Mutants of a nanobody designed against a bacterial acylphosphatase

The target was a bacterial acylphosphatase, a small enzyme that hydrolyzes acyl phosphates.

Target sequence: MLKQVHLYIKGDVIGVGFRAWTKIQAKIIGVTGWVKNVHIHEDIYGTGGGVEAQIQGEEEKVKQIIELIKNGPPVSHVSGVQIFWQEPKEIFDEFKIVK

Starting nanobody (VHH) sequence: EVQLVESGGGLVQPGGSLRLSCAASGRNLASDPQAWYRQAPGKGRELVAGILMSPGKSYADSVKGRFTISRDNAKNTLYLQMNSLRPEDTAVYYCVAPGMAAYPVAQGQDGLHNYWGQGTLVTVSS

Predicted starting complex, target first:
Amino acid sequence: MLKQVHLYIKGDVIGVGFRAWTKIQAKIIGVTGWVKNVHIHEDIYGTGGGVEAQIQGEEEKVKQIIELIKNGPPVSHVSGVQIFWQEPKEIFDEFKIVK
Amino acid sequence: EVQLVESGGGLVQPGGSLRLSCAASGRNLASDPQAWYRQAPGKGRELVAGILMSPGKSYADSVKGRFTISRDNAKNTLYLQMNSLRPEDTAVYYCVAPGMAAYPVAQGQDGLHNYWGQGTLVTVSS
Repeated sequence: MLKQVHLYIKGDVIGVGFRAWTKIQAKIIGVTGWVKNVHIHEDIYGTGGGVEAQIQGEEEKVKQIIELIKNGPPVSHVSGVQIFWQEPKEIFDEFKIVK
Repeated sequence: EVQLVESGGGLVQPGGSLRLSCAASGRNLASDPQAWYRQAPGKGRELVAGILMSPGKSYADSVKGRFTISRDNAKNTLYLQMNSLRPEDTAVYYCVAPGMAAYPVAQGQDGLHNYWGQGTLVTVSS
């Protein structure tokens, strides 16, 4: 059964290859969606910005990539992840980096 | 742990209006995305409106122009203004907040589910 999450990723996560790293993990695990840098909503992300993603896939695969994202790539520092489970409305057929 | 309590549901005639409230406690949600979902009898849950979701506010196509989501951060309360109500809007309406994983680790829950209120029933009938 197809599952979807919307992630709001906080911390020192901009300029550290987070989006590229996430795309690689998504391909390995076998999930689709998108990831982007966000520089607005200081209330969510703080003044340095954050990373936002939507991820679709099998529930266990989605849980797998969430666990990886909690740690992030080696040079990042993830201070928190808000995880919002949603009903899929559209089908993603790849994982994309979005501007 | 967050608790969400919805109120403001009731019986209303078609074309009428209602304002739903969702009071939150246990966590300050001022910086969190939140949403209203609804579930009509015999149907699945559907997203009605969201706030602080990219790009800010979002609405289901079926409610655009009729419903408005808002939040009073000082009261930690989410609202849904529902105008021009139709019989197909009849449903239990739920306030929903995201799961959270923070470091050091959040107590009790690993962020793998949403938090839901108990719901408030809206019936639109003549």

The site comprised the target's strand from Val78 to Trp85, Tyr8 on another strand, and helical residues including Asp43, Ile44, Lys63, Ile66 and Lys70. All structures and binding outcomes described here were predicted by computation, and none was measured. Residues are numbered sequentially along each chain, without an antibody numbering scheme. Every mutation was in the nanobody, and each mutant was made from and compared with the running best, initially the starting design.

The CDR1 mutant A35M scored below the starting design and was dropped. Neither nanobody could be placed reliably on the target, so no contacts explained why methionine fared worse than alanine.

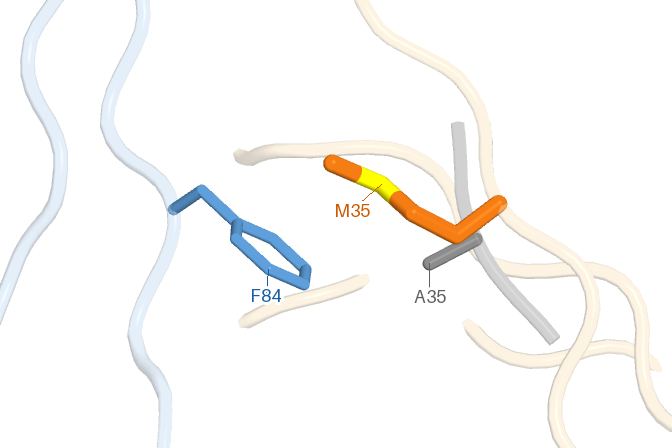
A35M is shown with target Phe84, with the old side chain in gray, the new one in orange and the target in blue. These views use one predicted model apiece and draw its polar contacts as dashes; the text goes by what most predictions agree on, which may be fewer bonds.

D32S, also in CDR1, was expected to be a far stronger binder and became the running best. With Asp32 the nanobody had no dependable binding mode, whereas the mutant settled on the target with Ser32 hydrogen-bonded to target Gln82. A small, neutral hydroxyl probably suited this position better than a carboxylate, which is costly to strip of water.

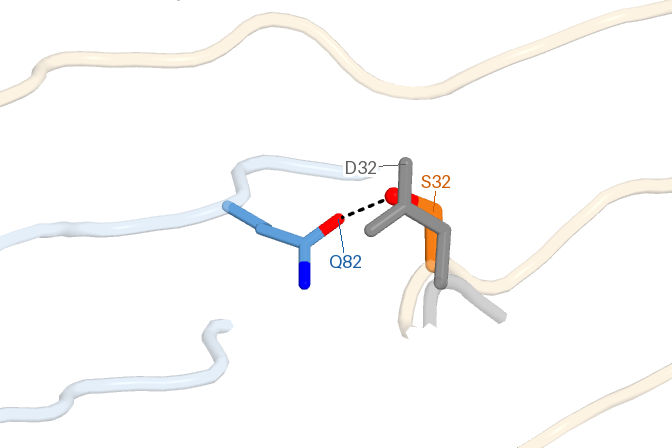
D32S is shown with target Gln82.

A35Y was predicted to destabilize the complex severely and was discarded. Ala35 had only grazed target Phe84, and with tyrosine the binding mode became uncertain. Since methionine had also been unfavorable, this CDR1 position seemed to offer little room for a large side chain.

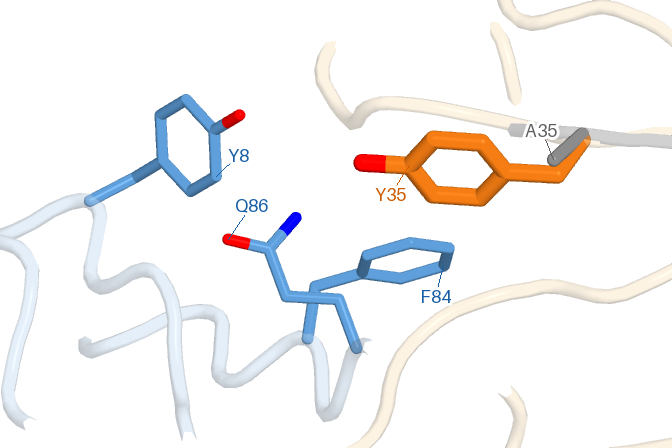
A35Y is overlaid on the earlier pose with target Tyr8, Phe84 and Gln86.

The pair S32T in CDR1 and L112T in CDR3 scored far below the running best. Ser32 had bonded to target Gln82 and Leu112 had rested against target Lys63, but the mutant gave no reliable complex. Threonine added a methyl group at one position and shortened a hydrophobic side chain at the other, and either change could have been responsible.

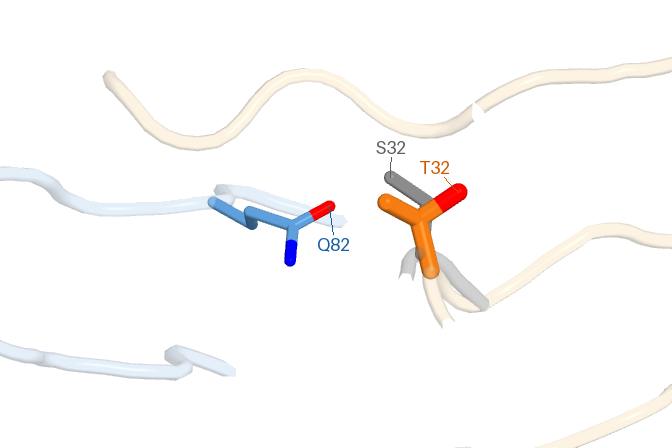
S32T is overlaid on the earlier pose with target Gln82.

H113I, in CDR3, was expected to be a weaker binder and was not kept. Histidine and isoleucine both made only glancing contact with target Trp85. Elsewhere, the hydrogen bond to Trp85 passed from the backbone of nanobody Gly111 to that of Leu112, and nanobody Ser31 lost its packing against target Ile44, so the cost may have been indirect.

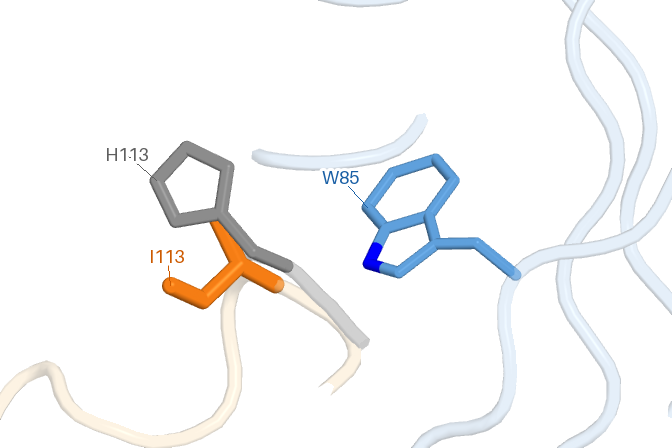
H113I is shown with target Trp85.

Together, the CDR3 mutations G99S and G111N were predicted to destabilize the complex greatly. Gly99 had formed a main-chain hydrogen bond with the backbone of target Ile83, and the backbone of Gly111 had bonded to target Trp85. The mutant could not be positioned with confidence, perhaps because the loop needed the close approach or conformational freedom of at least one glycine.

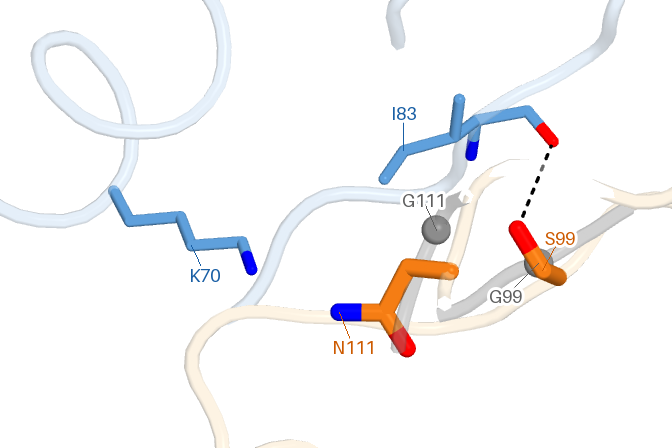
G99S and G111N are shown with target Lys70 and Ile83.

Combining S31M in CDR1 with G99V in CDR3 gave a mutant that scored far below the running best. Ser31 had packed against target Ile44 and hydrogen-bonded to the backbone of target Asp43, while its own backbone bonded to target Gln82. No convincing complex remained. Methionine lacks the hydroxyl, and a branched valine may have obstructed the pairing with target Ile83, but the effects were not separated.

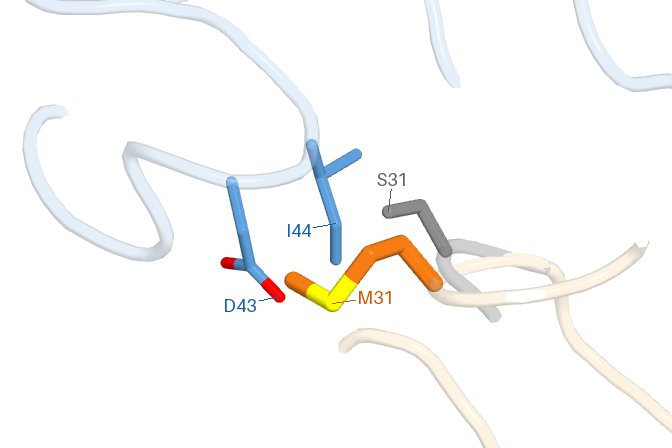
S31M is overlaid on the earlier pose with target Asp43 and Ile44.

The CDR3 double mutant G111N and L112T scored about level with the running best and was not adopted. Asn111 made no lasting target contact, while Thr112 took over the backbone bond to target Trp85 and lay against target Ile83 instead of Lys63. Nanobody Tyr103 gained packing against target Asn71, and nanobody Asp110 formed a salt bridge with target Lys70. Tolerance of this pair suggested that S32T and G99S had caused the earlier losses, although neither was tested alone.

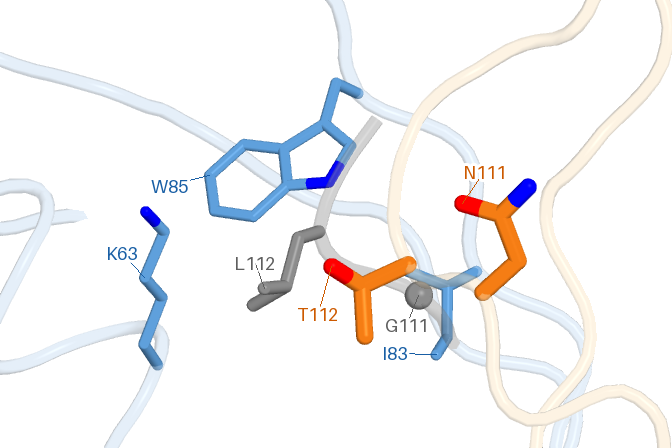
L112T and G111N are shown with target Lys63, Ile83 and Trp85.

With H113F in CDR3, the nanobody was expected to be a much weaker binder. His113 had merely brushed target Trp85, yet phenylalanine left no well-defined complex, a loss that so slight a contact did not explain. Both nonpolar replacements were unfavorable, hinting that the polar imidazole mattered, possibly for the shape of the loop.

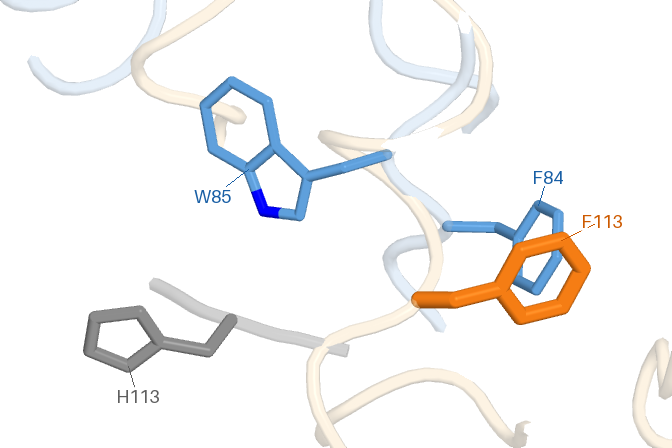
H113F is overlaid on the earlier pose with target Phe84 and Trp85.

A101L and G111R, both in CDR3, were predicted to stabilize the complex greatly and joined D32S in the running best. Leu101 kept alanine's packing against target Lys70 and its main-chain bond with target Val81, and also reached target Ile83, plausibly covering more hydrophobic surface between helix and strand. Arg111 only skimmed Ile83, and the backbone bond to target Trp85 moved from position 111 to Leu112. Nanobody His113 now packed against Trp85, and nanobody Asp110 formed a salt bridge with Lys70. That bridge and the shifted bond had appeared before without a net gain, so the added packing was an attractive explanation, but neither mutation could be credited alone.

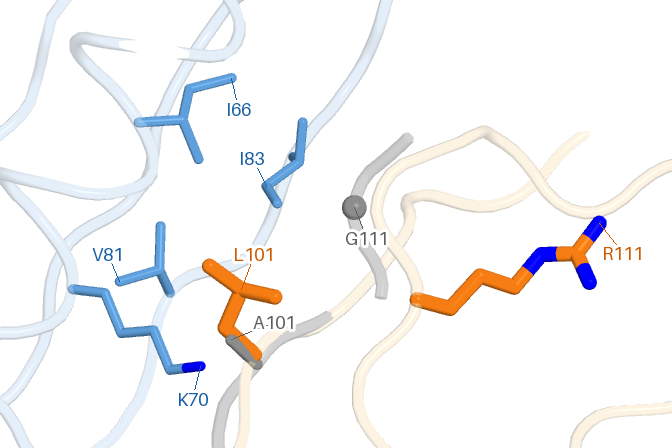
A101L and G111R are shown with target Ile66, Lys70, Val81 and Ile83.

P98K, in CDR3, scored far below the new running best. Pro98 had lain against target Gln82 and Phe84, and the lysine mutant had no reliable placement. Proline probably supplied both a compact nonpolar surface and a rigid backbone beside nanobody Gly99, which a flexible, charged residue would not.

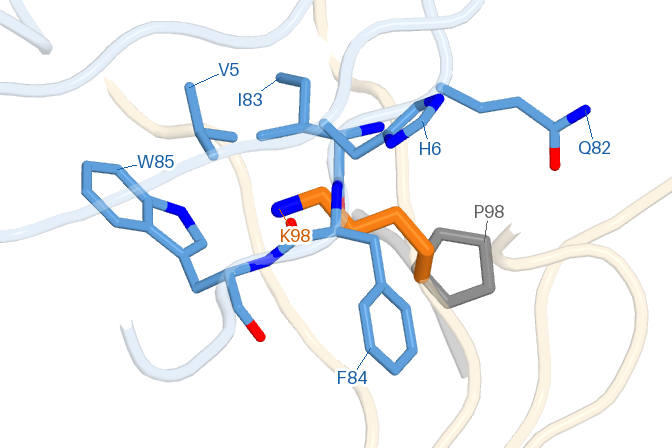
P98K is overlaid on the earlier pose with target Val5, His6 and Gln82 through Trp85.

The mutant carrying R27F in CDR1 and P98S in CDR3 was expected to be a far weaker binder. Arg27 had been in marginal contact with target Gln82, whereas Pro98 had packed against both Gln82 and Phe84. The mutant's orientation was unresolved, consistent with even a small residue being a poor substitute for proline, although R27F may have contributed.

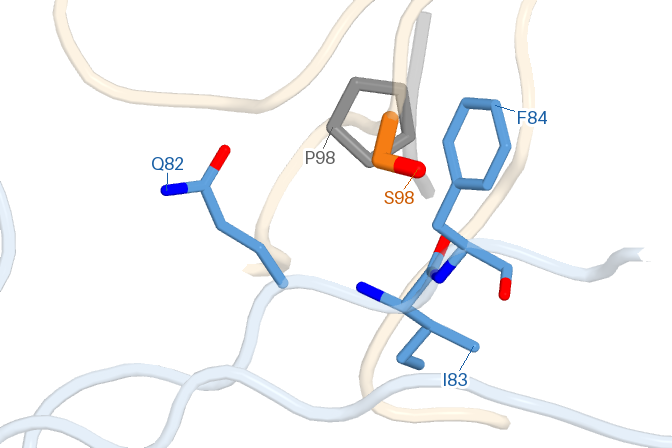
P98S is overlaid on the earlier pose with target Gln82, Ile83 and Phe84.

P33V in CDR1 with M53S in CDR2 left the predicted stability essentially unchanged, and the pair was not carried forward. Pro33 had packed against target Tyr8 and Phe84. Val33 kept only the Tyr8 packing but added a backbone hydrogen bond to target Gln82, and Ser53 sat against Tyr8, which Met53 had scarcely reached. These gains and losses may have offset one another.

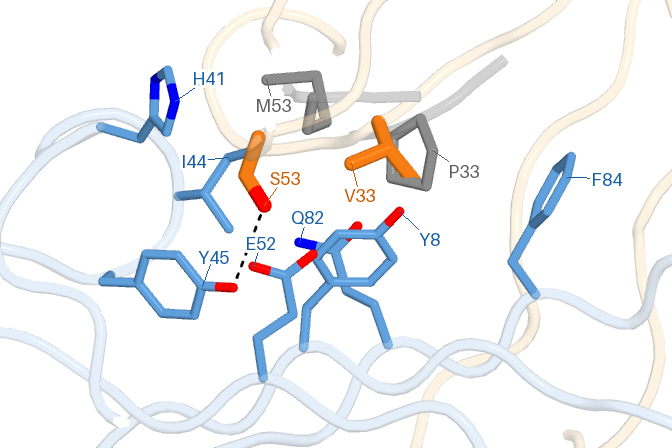
M53S and P33V are shown with target residues including Tyr8, Gln82 and Phe84.

The CDR3 combination P98K and N114D was predicted to destabilize the complex severely. Asn114 had packed against target Trp85 and hydrogen-bonded to its backbone, just along the strand from the Pro98 contacts, and no credible arrangement survived the change. P98K alone had already caused a large loss, so the effect of aspartate could not be judged, except that it provided no rescue.

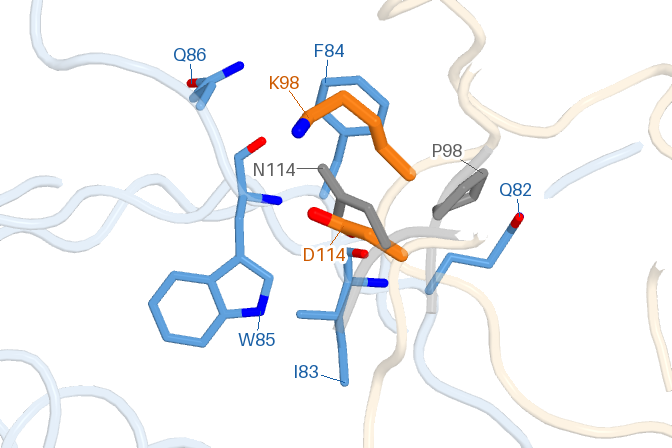
P98K and N114D are overlaid on the earlier pose with target Gln82 through Gln86.

At the same positions, P98M with N114M scored far below the running best. The contacts with target Gln82, Phe84 and Trp85 gave way to an undefined binding mode. Although nonpolar, methionine has neither proline's constraining ring nor asparagine's hydrogen-bonding amide, and either absence may have mattered.

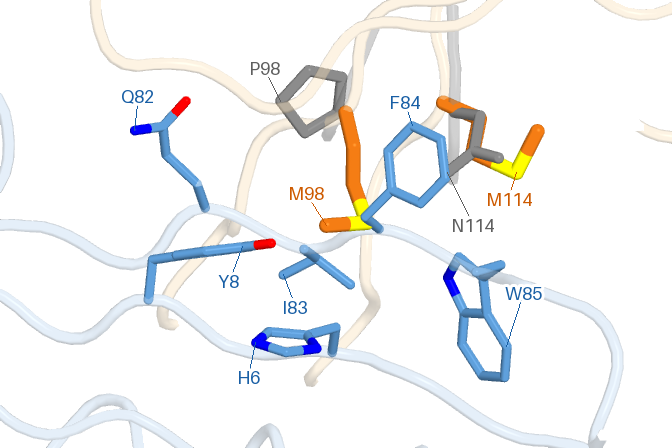
P98M and N114M are overlaid on the earlier pose with target His6, Tyr8 and Gln82 through Trp85.

S31R in CDR1 with L112F in CDR3 was expected to give a weaker binder and was set aside. Arg31 kept serine's contacts and added hydrogen bonds to the backbone of target Glu42 and Asp43. Phe112 retained leucine's contacts with target Lys63, Ile66 and Trp85 and extended to Glu67 and Ile83. However, nanobody Asp110 came close to the likewise negative target Glu67, and nanobody His113 lost its packing against Trp85. Repulsion and lost packing may have outweighed the additions.

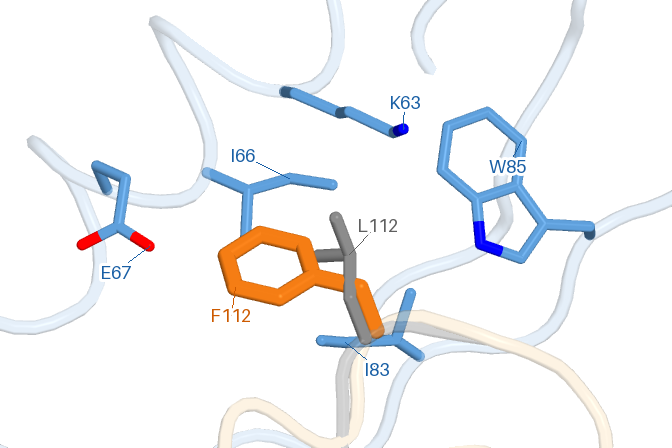
L112F is shown with target Lys63, Ile66, Glu67, Ile83 and Trp85.

P33F in CDR1 with L112V in CDR3 was predicted to destabilize the complex strongly. Pro33 had fitted against target Tyr8 and Phe84, and Leu112 against target Lys63 and Ile66, but the mutant found no dependable position. Phenylalanine may have crowded the two aromatic rings, or valine may have been too short to reach the helix.

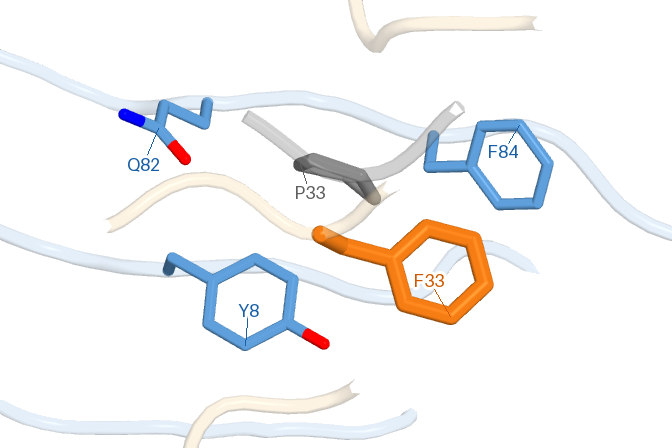
P33F is overlaid on the earlier pose with target Tyr8, Gln82 and Phe84.

The best design overall carried D32S, A101L and G111R. It scored far above the starting design, and its interface was predicted with moderate confidence.

Final nanobody sequence: EVQLVESGGGLVQPGGSLRLSCAASGRNLASSPQAWYRQAPGKGRELVAGILMSPGKSYADSVKGRFTISRDNAKNTLYLQMNSLRPEDTAVYYCVAPGMLAYPVAQGQDRLHNYWGQGTLVTVSS

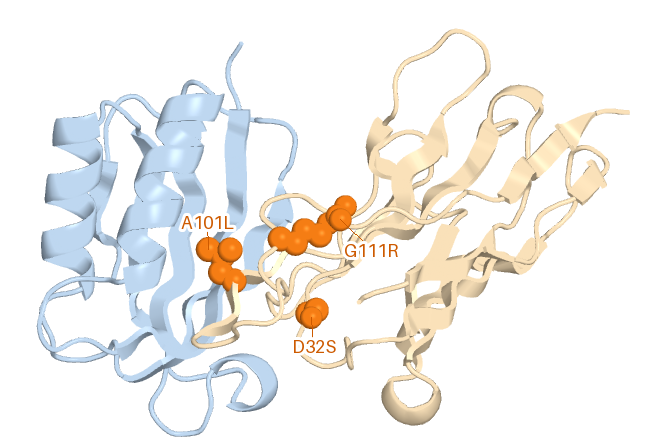
The whole final complex is shown with the target in pale blue, the nanobody in pale orange and the side chains that differ from the start as orange spheres.

Overall, the predictions favored a binder whose CDR3 ran along the target strand, with nanobody Gly99, Leu101 and Tyr103 making main-chain hydrogen bonds to target Ile83, Val81 and Ser79, respectively. Within that loop they favored proline at 98 against target Gln82 and Phe84, probably glycine at 99, and leucine at 101 against target Lys70 and Ile83, the last tested only alongside Arg111. Further along, the preferred design had an acidic residue at 110 facing target Lys70, leucine at 112 against target Lys63 and Ile66, and the polar His113 and Asn114 against target Trp85. In CDR1, the predictions favored a small, neutral serine at 32 to bond with target Gln82, while nanobody positions 33, 53 and 111 accepted some variation.

The changes most clearly disfavored in the nanobody were aspartate at 32, bulk at 35, lysine at 98 and isoleucine or phenylalanine at 113. Every mutant that replaced Pro98 or Gly99 scored far lower. Larger side chains with extra contacts did not ensure stronger predicted binding, and appeared most useful when they preserved existing packing and kept like charges apart.